User: The target is the quinol monooxygenase YgiN from Pseudomonadota.

Target sequence: MITRYAMFEGRLKDGKTQAFRDGIRDRLVPILKTFDGVLEVSIAFTNERDEGAPDLPLILAVSYPDVDTMRAALASPAREHAIEVTGEIFAECFDGHIHHHVTERTAYPV

Starting antibody Fv, each chain numbered sequentially: VH: QVQLVQSGAEVKKPGSSVKVSCKASGYKVQYFVISWVRQAPGQGLEWIGGIALFNEITNYNAKFQGRVTITVDKSTTTAYMELSSLRSEDTAVYFCARMRLGSLDDKGHVWGQGTTVTVSS VL: DIQMTQSPSSLSASVGDRVTITCKASQSVGSELAWYQQKPGKAPKFLIYAASNRASGVPDRFSGSGSGTDFTLTISSLQPEDFATYFCQQIYYFPTTFGQGTKLEIK

Folding the sequences together gives this model.
């Protein structure tokens, strides 16, 4: 399974934590769920981090069956919509940038 | 209000290139996706490509792949479309537009005034 | 690429008539379809998004319906300002593609 992680590295604007989390959940996630061939969208909001660790208010993951499916989804109009909505959330709530890691993800249920 | 203002008309020879500008002005225009669409005389609309001004990610119609480059100057919120190896069939009106593609609720569509490009020998 | 086929290519009608324009996609585009009005020498004007929702400022006489591959634009009572060319556009796949247009002329 191919999972593309987006690490939101930076700082939430003063008083904007809930607005950021609501924007991600209510505006961005629904768009990501429309990506053709997407298997899973997950979000992890950071509540605490180790001393010296990068400030990552959000770790976002989108999973696909293979690299070709991922590339097709990223070359779609839905991705342009997601980029525009992300920019709107940044303007209101967040000072930072996003970096991506494309991974081979394996889950081991317990 | 939000405006998209394009550069003026161009007359070009076959084999040359053209670069059309599209200046976005107004509230939060730095977060727009700007699309380029052309319309040949008496013809329908054809999507060329687009650019997200926020992060400069581009998408191109494969028909124009290798001949088109879409860029942005973020300091002036101006998008550019450069089309090379011009042919007579590239004669058209070229529009920039914010079309918010992939949206189920978008009332923020804005079109530039159009730029006429004429390719003749 | 997704081919969008409009019918009819042109039609003549009188003020007050009800007209229907159809748009067919070569494969499903869900509800990701827009309609535009274009007058000669002007940029297109946005009418309908998501197949059935009127854009802000669009009169109630314009309505859209359909999903999947078959879509319809209806003008319930034509006004003099409605004589124009109408285009559909699918916005689900790149390249986003337009129908060839329907020219609506005064009879």

Model: All structures and outcomes here are computed predictions, with no experimental check.

User: The first trial is VL E32Y. E32 has no stable contact with the target. How does tyrosine fare?

Model: It ranks worse than the parent, the best design so far, and is dropped. The variant cannot be placed reliably on the target, so its contacts offer no explanation.

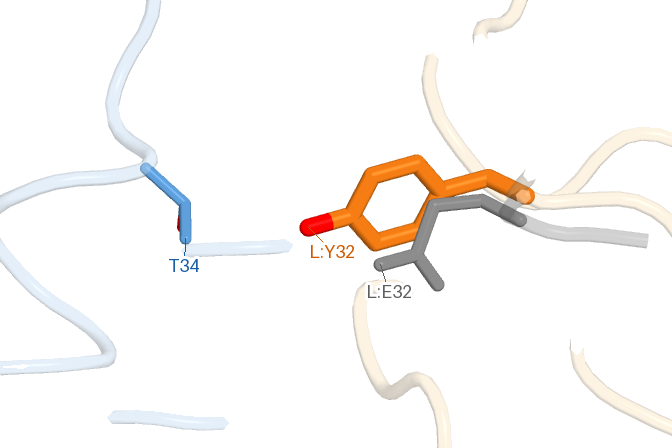
VL E32Y near target T34, with the old side chain gray, the new one orange and target residues blue. Dashes in these pictures mark polar contacts in a single prediction; the text follows the consensus of the predictions, so the two can differ.

User: VL F94 rests against target A75, S76, P77 and E80. What about F94M?

Model: The mutation is computed to be unfavorable, and the binding mode becomes uncertain. A flexible methionine probably covers this patch less well than a flat ring.

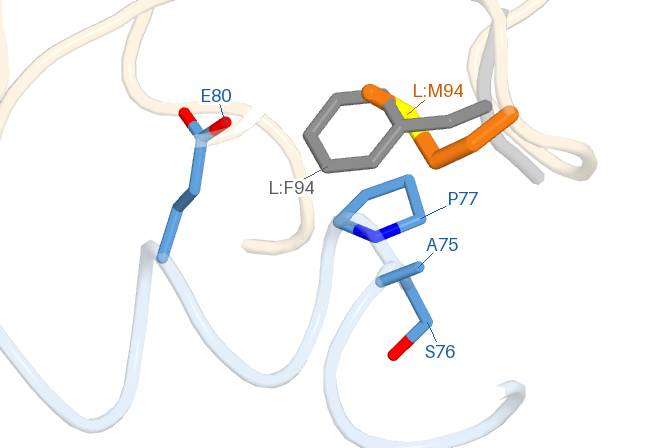
VL F94M beside target A75, S76, P77 and E80.

User: And VH R100L? The arginine forms salt bridges with target E84 and E88 and lies against H81, though near the target's like-charged R27.

Model: It is expected to hurt, and no dependable complex emerges. Losing the charge that pairs with two glutamates likely outweighs any relief from repulsion.

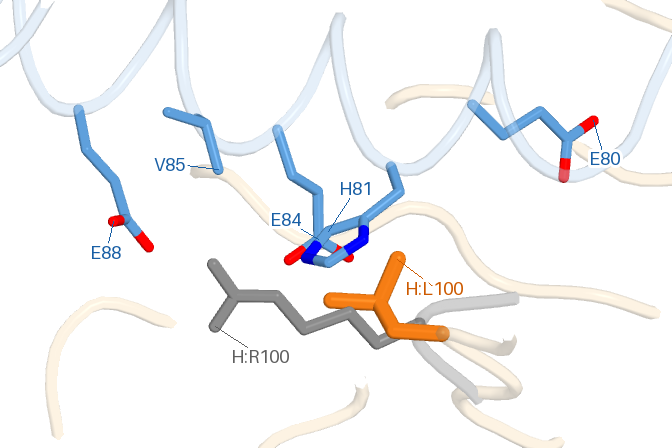
VH R100L among target E80, H81, E84, V85 and E88.

User: VL I91 only grazes target P77. What does I91D do?

Model: It ranks worse, with no trustworthy placement. A charge may be poorly tolerated beside the nonpolar proline, or may disturb the antibody's own loop.

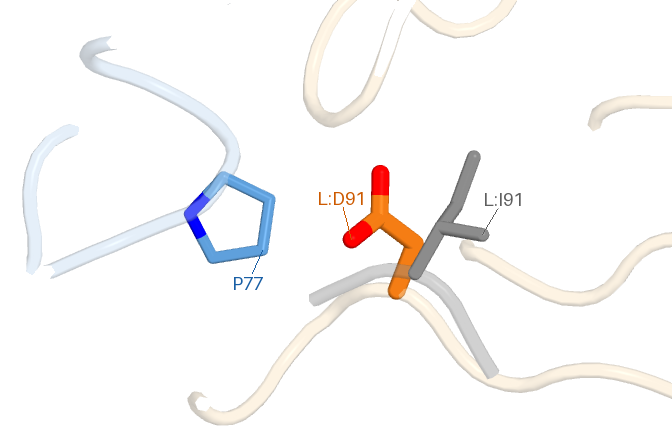
VL I91D overlaid on the parent's pose, near target P77.

User: VH F54 sits against target G87 and F90. How does F54A compare?

Model: It is computed to be unfavorable, and the docking is unresolved. Glycine leaves room on the target helix for a ring, and alanine is probably too small to fill it.

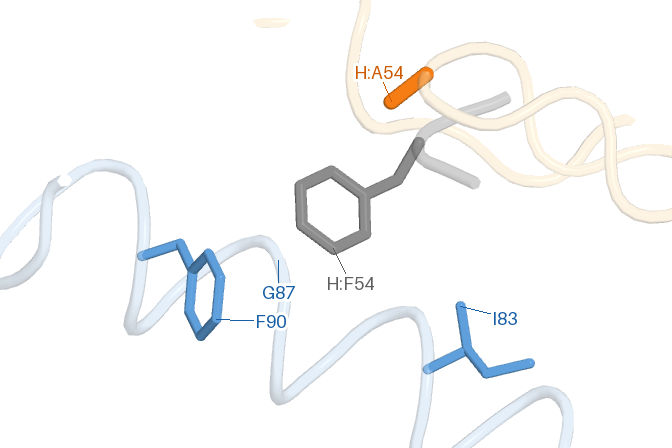
VH F54A overlaid on the parent's pose, with target I83, G87 and F90.

User: What about VH F54Q, at that same contact with target G87 and F90?

Model: This also ranks worse and gives no reliable pose. Glutamine is larger than alanine but polar, which suggests the patch needs a broad nonpolar surface.

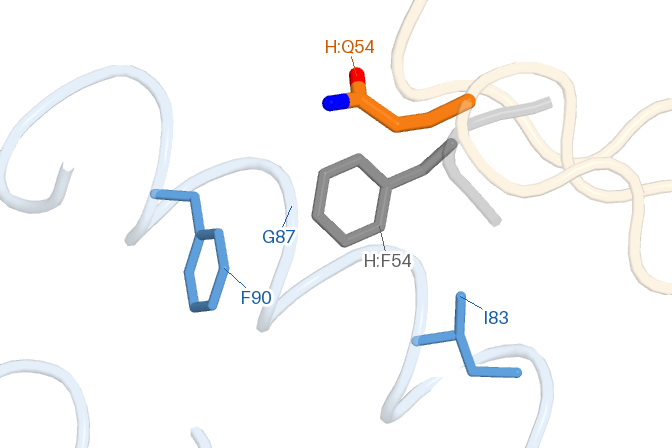
VH F54Q overlaid on the parent's pose, with target I83, G87 and F90.

User: VH N59 hydrogen-bonds to target E80. What happens with N59D?

Model: The mutation is expected to hurt, and the complex is left uncertain. Aspartate lacks the amide's hydrogen-bond donor and would likely repel the glutamate. The starting design remains the parent.

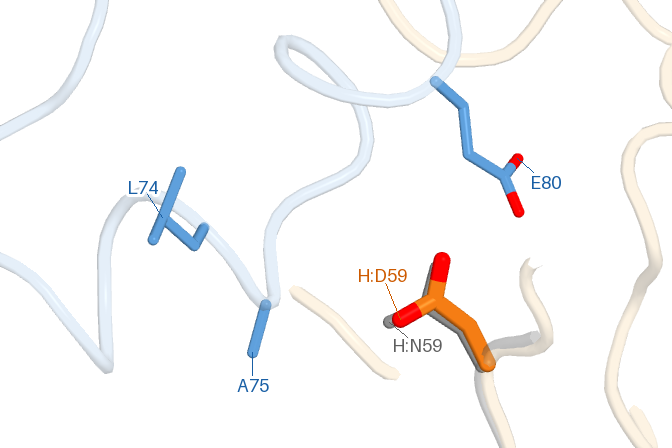
VH N59D overlaid on the parent's pose, near target L74, A75 and E80.

User: VL Y92 brushes target T34, D36 and P77. How does Y92K fare?

Model: It ranks better and becomes the parent. The lysine forms a salt bridge with D36 in a target loop, plausibly replacing marginal contact with a specific charge pair.

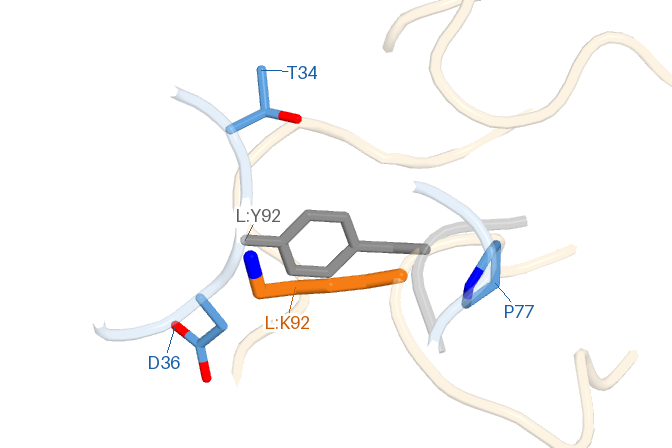
VL Y92K with target T34, D36 and P77.

User: What does VL E32Y do in this parent, where E32 still has no steady partner on the target?

Model: Here it is computed to be favorable and is carried forward. The tyrosine just reaches target T34, while VH R98 and R100 lose their salt bridges to target E88. These contacts do not explain the gain. The two E32Y trials differ only by VL Y92K, so the effect appears to depend on that mutation.

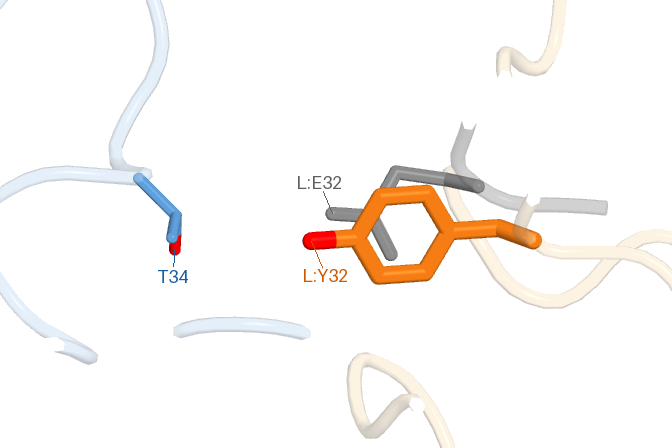
VL E32Y beside target T34.

User: And VL F94M in this background, with F94 still against target A75, S76, P77 and E80?

Model: Again it ranks worse. Methionine keeps the other contacts but loses target A75, and VH N59 shifts its hydrogen bond from target E80 to the A75 backbone. The ring seems to fit better in both backgrounds.

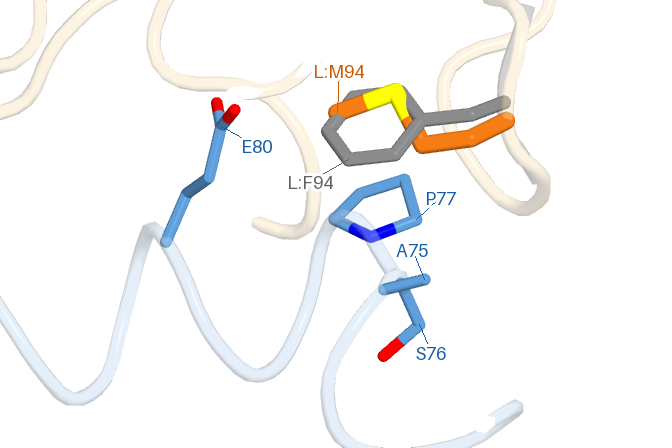
VL F94M with target A75, S76, P77 and E80.

User: How about VL F94Y on that same patch?

Model: It is expected to hurt, so F94 stays. Tyrosine keeps the packing and hydrogen-bonds to target E80, but VH N59 loses its own bond there. VH R100 replaces VH G102 in bonding to target H81, VH L101 settles against target E80, and VH I57 leaves target I83. The hydroxyl may compete with an existing partner and shift the interface.

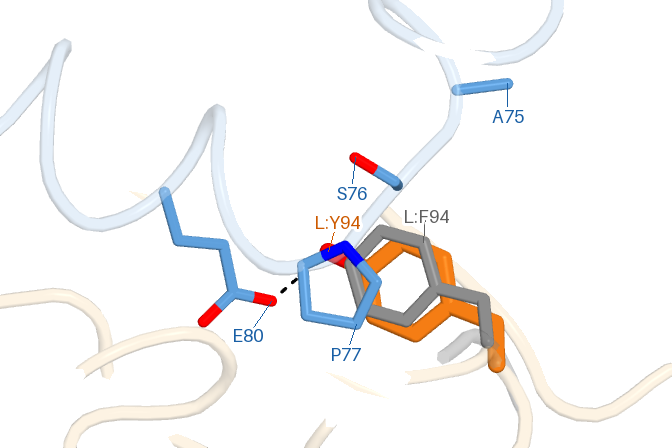
VL F94Y with target A75, S76, P77 and E80.

User: VH S103 lies against target H81. What does S103Q do?

Model: It ranks far worse. Glutamine keeps that contact and adds a hydrogen bond to the histidine, but the VH G102 backbone loses its bond to the same residue. The longer side chain may push CDR-H3 out of a close fit.

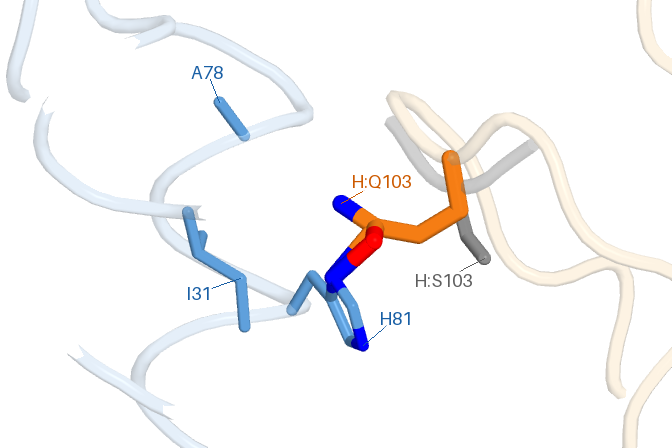
VH S103Q near target I31, A78 and H81.

User: VH L101 lightly touches target P77, E80 and H81. What about L101W?

Model: It is computed to be strongly unfavorable, with no credible docked arrangement. Tryptophan may be too bulky here, since light contact need not mean spare room.

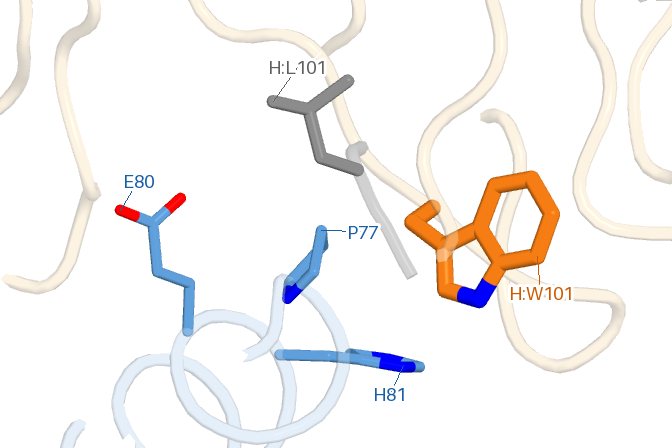
VH L101W with target P77, E80 and H81.

User: VH N55 rests on target I83. How does N55I compare?

Model: It ranks about the same and is not kept. Isoleucine still meets target I83, and VH R98 regains its salt bridge to target E88. However, VH F54 loses target G87 and F90, and VH I57 loses target I83, so gains and losses may cancel.

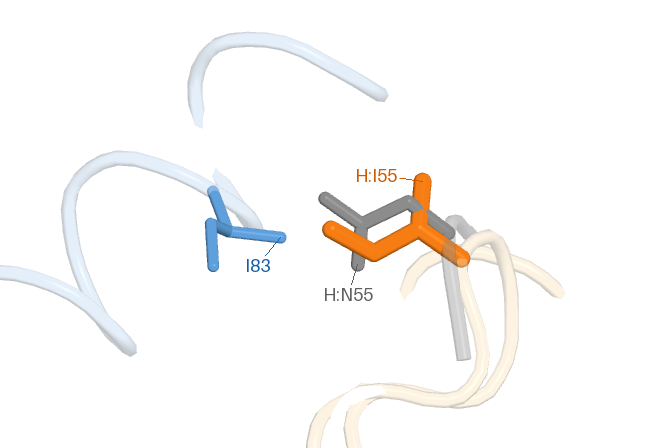
VH N55I beside target I83.

User: VH F32 makes only glancing contact with target E84. And F32L?

Model: It is computed to be roughly neutral, and the parent stands. Leucine makes the same faint contact, and VH R100 regains its salt bridge to target E88. The ring at this position seems to contribute little.

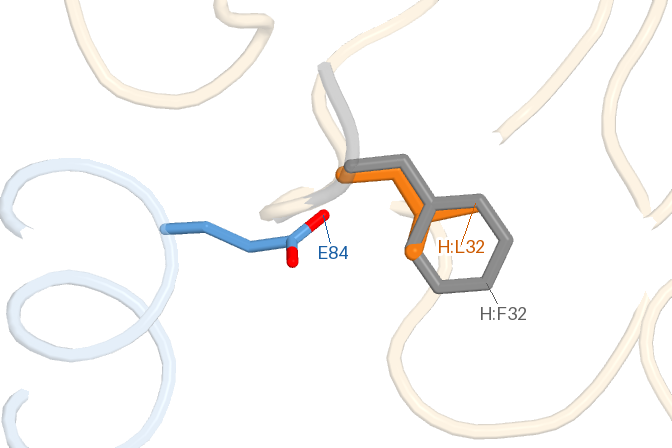
VH F32L beside target E84.

User: Back at VH N55, against target I83, what does N55F do?

Model: It ranks far better and becomes the parent. The ring lies across target T86, G87 and F90. VH F54 gains target A91, while VH Y31 trades that contact for target E84. A second ring probably covers the helix around the glycine in a way that neither asparagine nor branched isoleucine can.

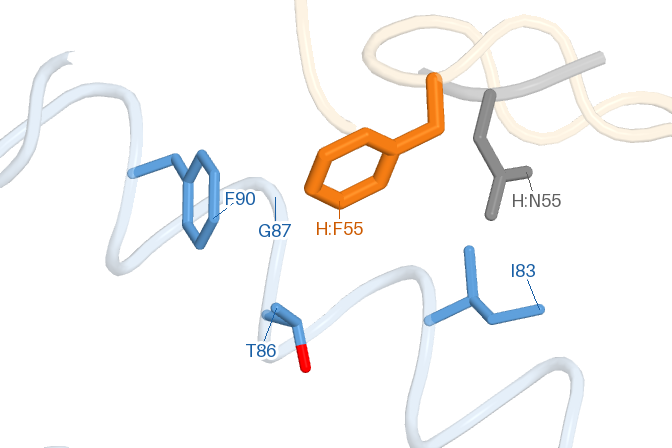
VH N55F with target I83, T86, G87 and F90.

User: VH V33 sits against target E80 and E84, and its backbone hydrogen-bonds to E84. What about V33N?

Model: It is expected to hurt greatly and is dropped. Asparagine keeps both interactions with target E84 but swaps packing against E80 for a hydrogen bond to its backbone, while VH F55 gains target I83. Burying a polar amide likely costs more than the new bond returns.

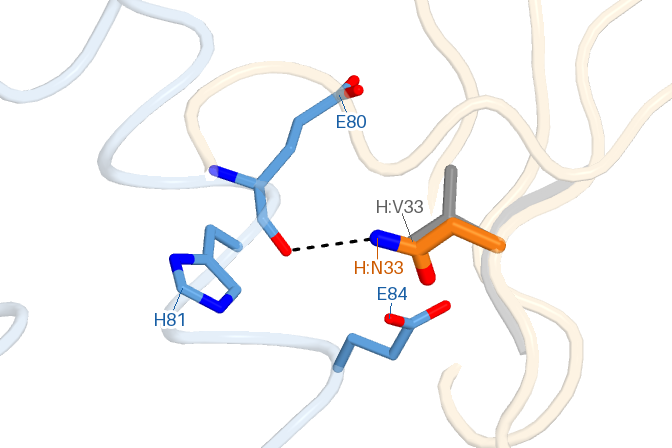
VH V33N with target E80, H81 and E84.

User: Which design is best overall?

Model: The one carrying VL Y92K, VL E32Y and VH N55F. It ranks far better than the start, and its interface is predicted with confidence.

Its sequence: VH: QVQLVQSGAEVKKPGSSVKVSCKASGYKVQYFVISWVRQAPGQGLEWIGGIALFFEITNYNAKFQGRVTITVDKSTTTAYMELSSLRSEDTAVYFCARMRLGSLDDKGHVWGQGTTVTVSS VL: DIQMTQSPSSLSASVGDRVTITCKASQSVGSYLAWYQQKPGKAPKFLIYAASNRASGVPDRFSGSGSGTDFTLTISSLQPEDFATYFCQQIKYFPTTFGQGTKLEIK

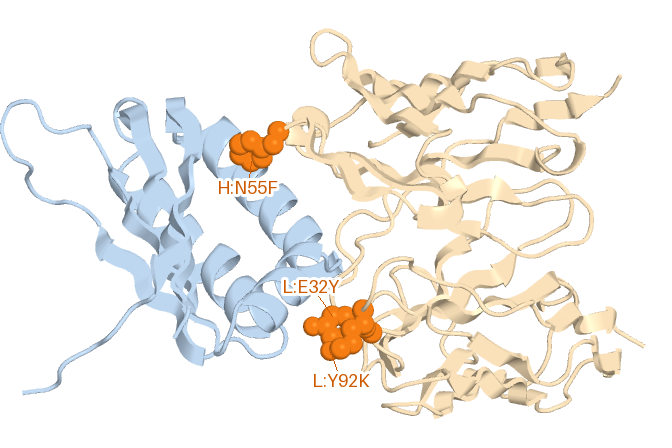
The whole final complex, with the target pale blue, the binder pale orange and side chains that differ from the start as orange spheres.

User: What does this target want from a binder?

Model: The predictions favor phenylalanines at VH 54 and 55 over the helical patch of target T86, G87, F90 and A91, flanked by VH Y31 on target E84, G87 and E88 and VH I57 on target I83. They also favor phenylalanine at VL 94 against target S76, P77 and E80, and a small nonpolar valine at VH 33.

In the modelled interface, positive side chains meet the target's acids: VH R98 and R100 pair with E84, VH K28 with E92, and VL K92 with D36. VH N59 supplies a neutral donor to target E80. VL Y32 is favored only with VL K92 present.

The predictions argue against acids at VH 59 or VL 91, extra bulk at VH 101 or 103, and removing the VH 54 ring or the VH 100 charge. They also caution against judging by a new hydrogen bond alone: VL F94Y, VH S103Q and VH V33N each gain one, lose an existing interaction, and rank worse.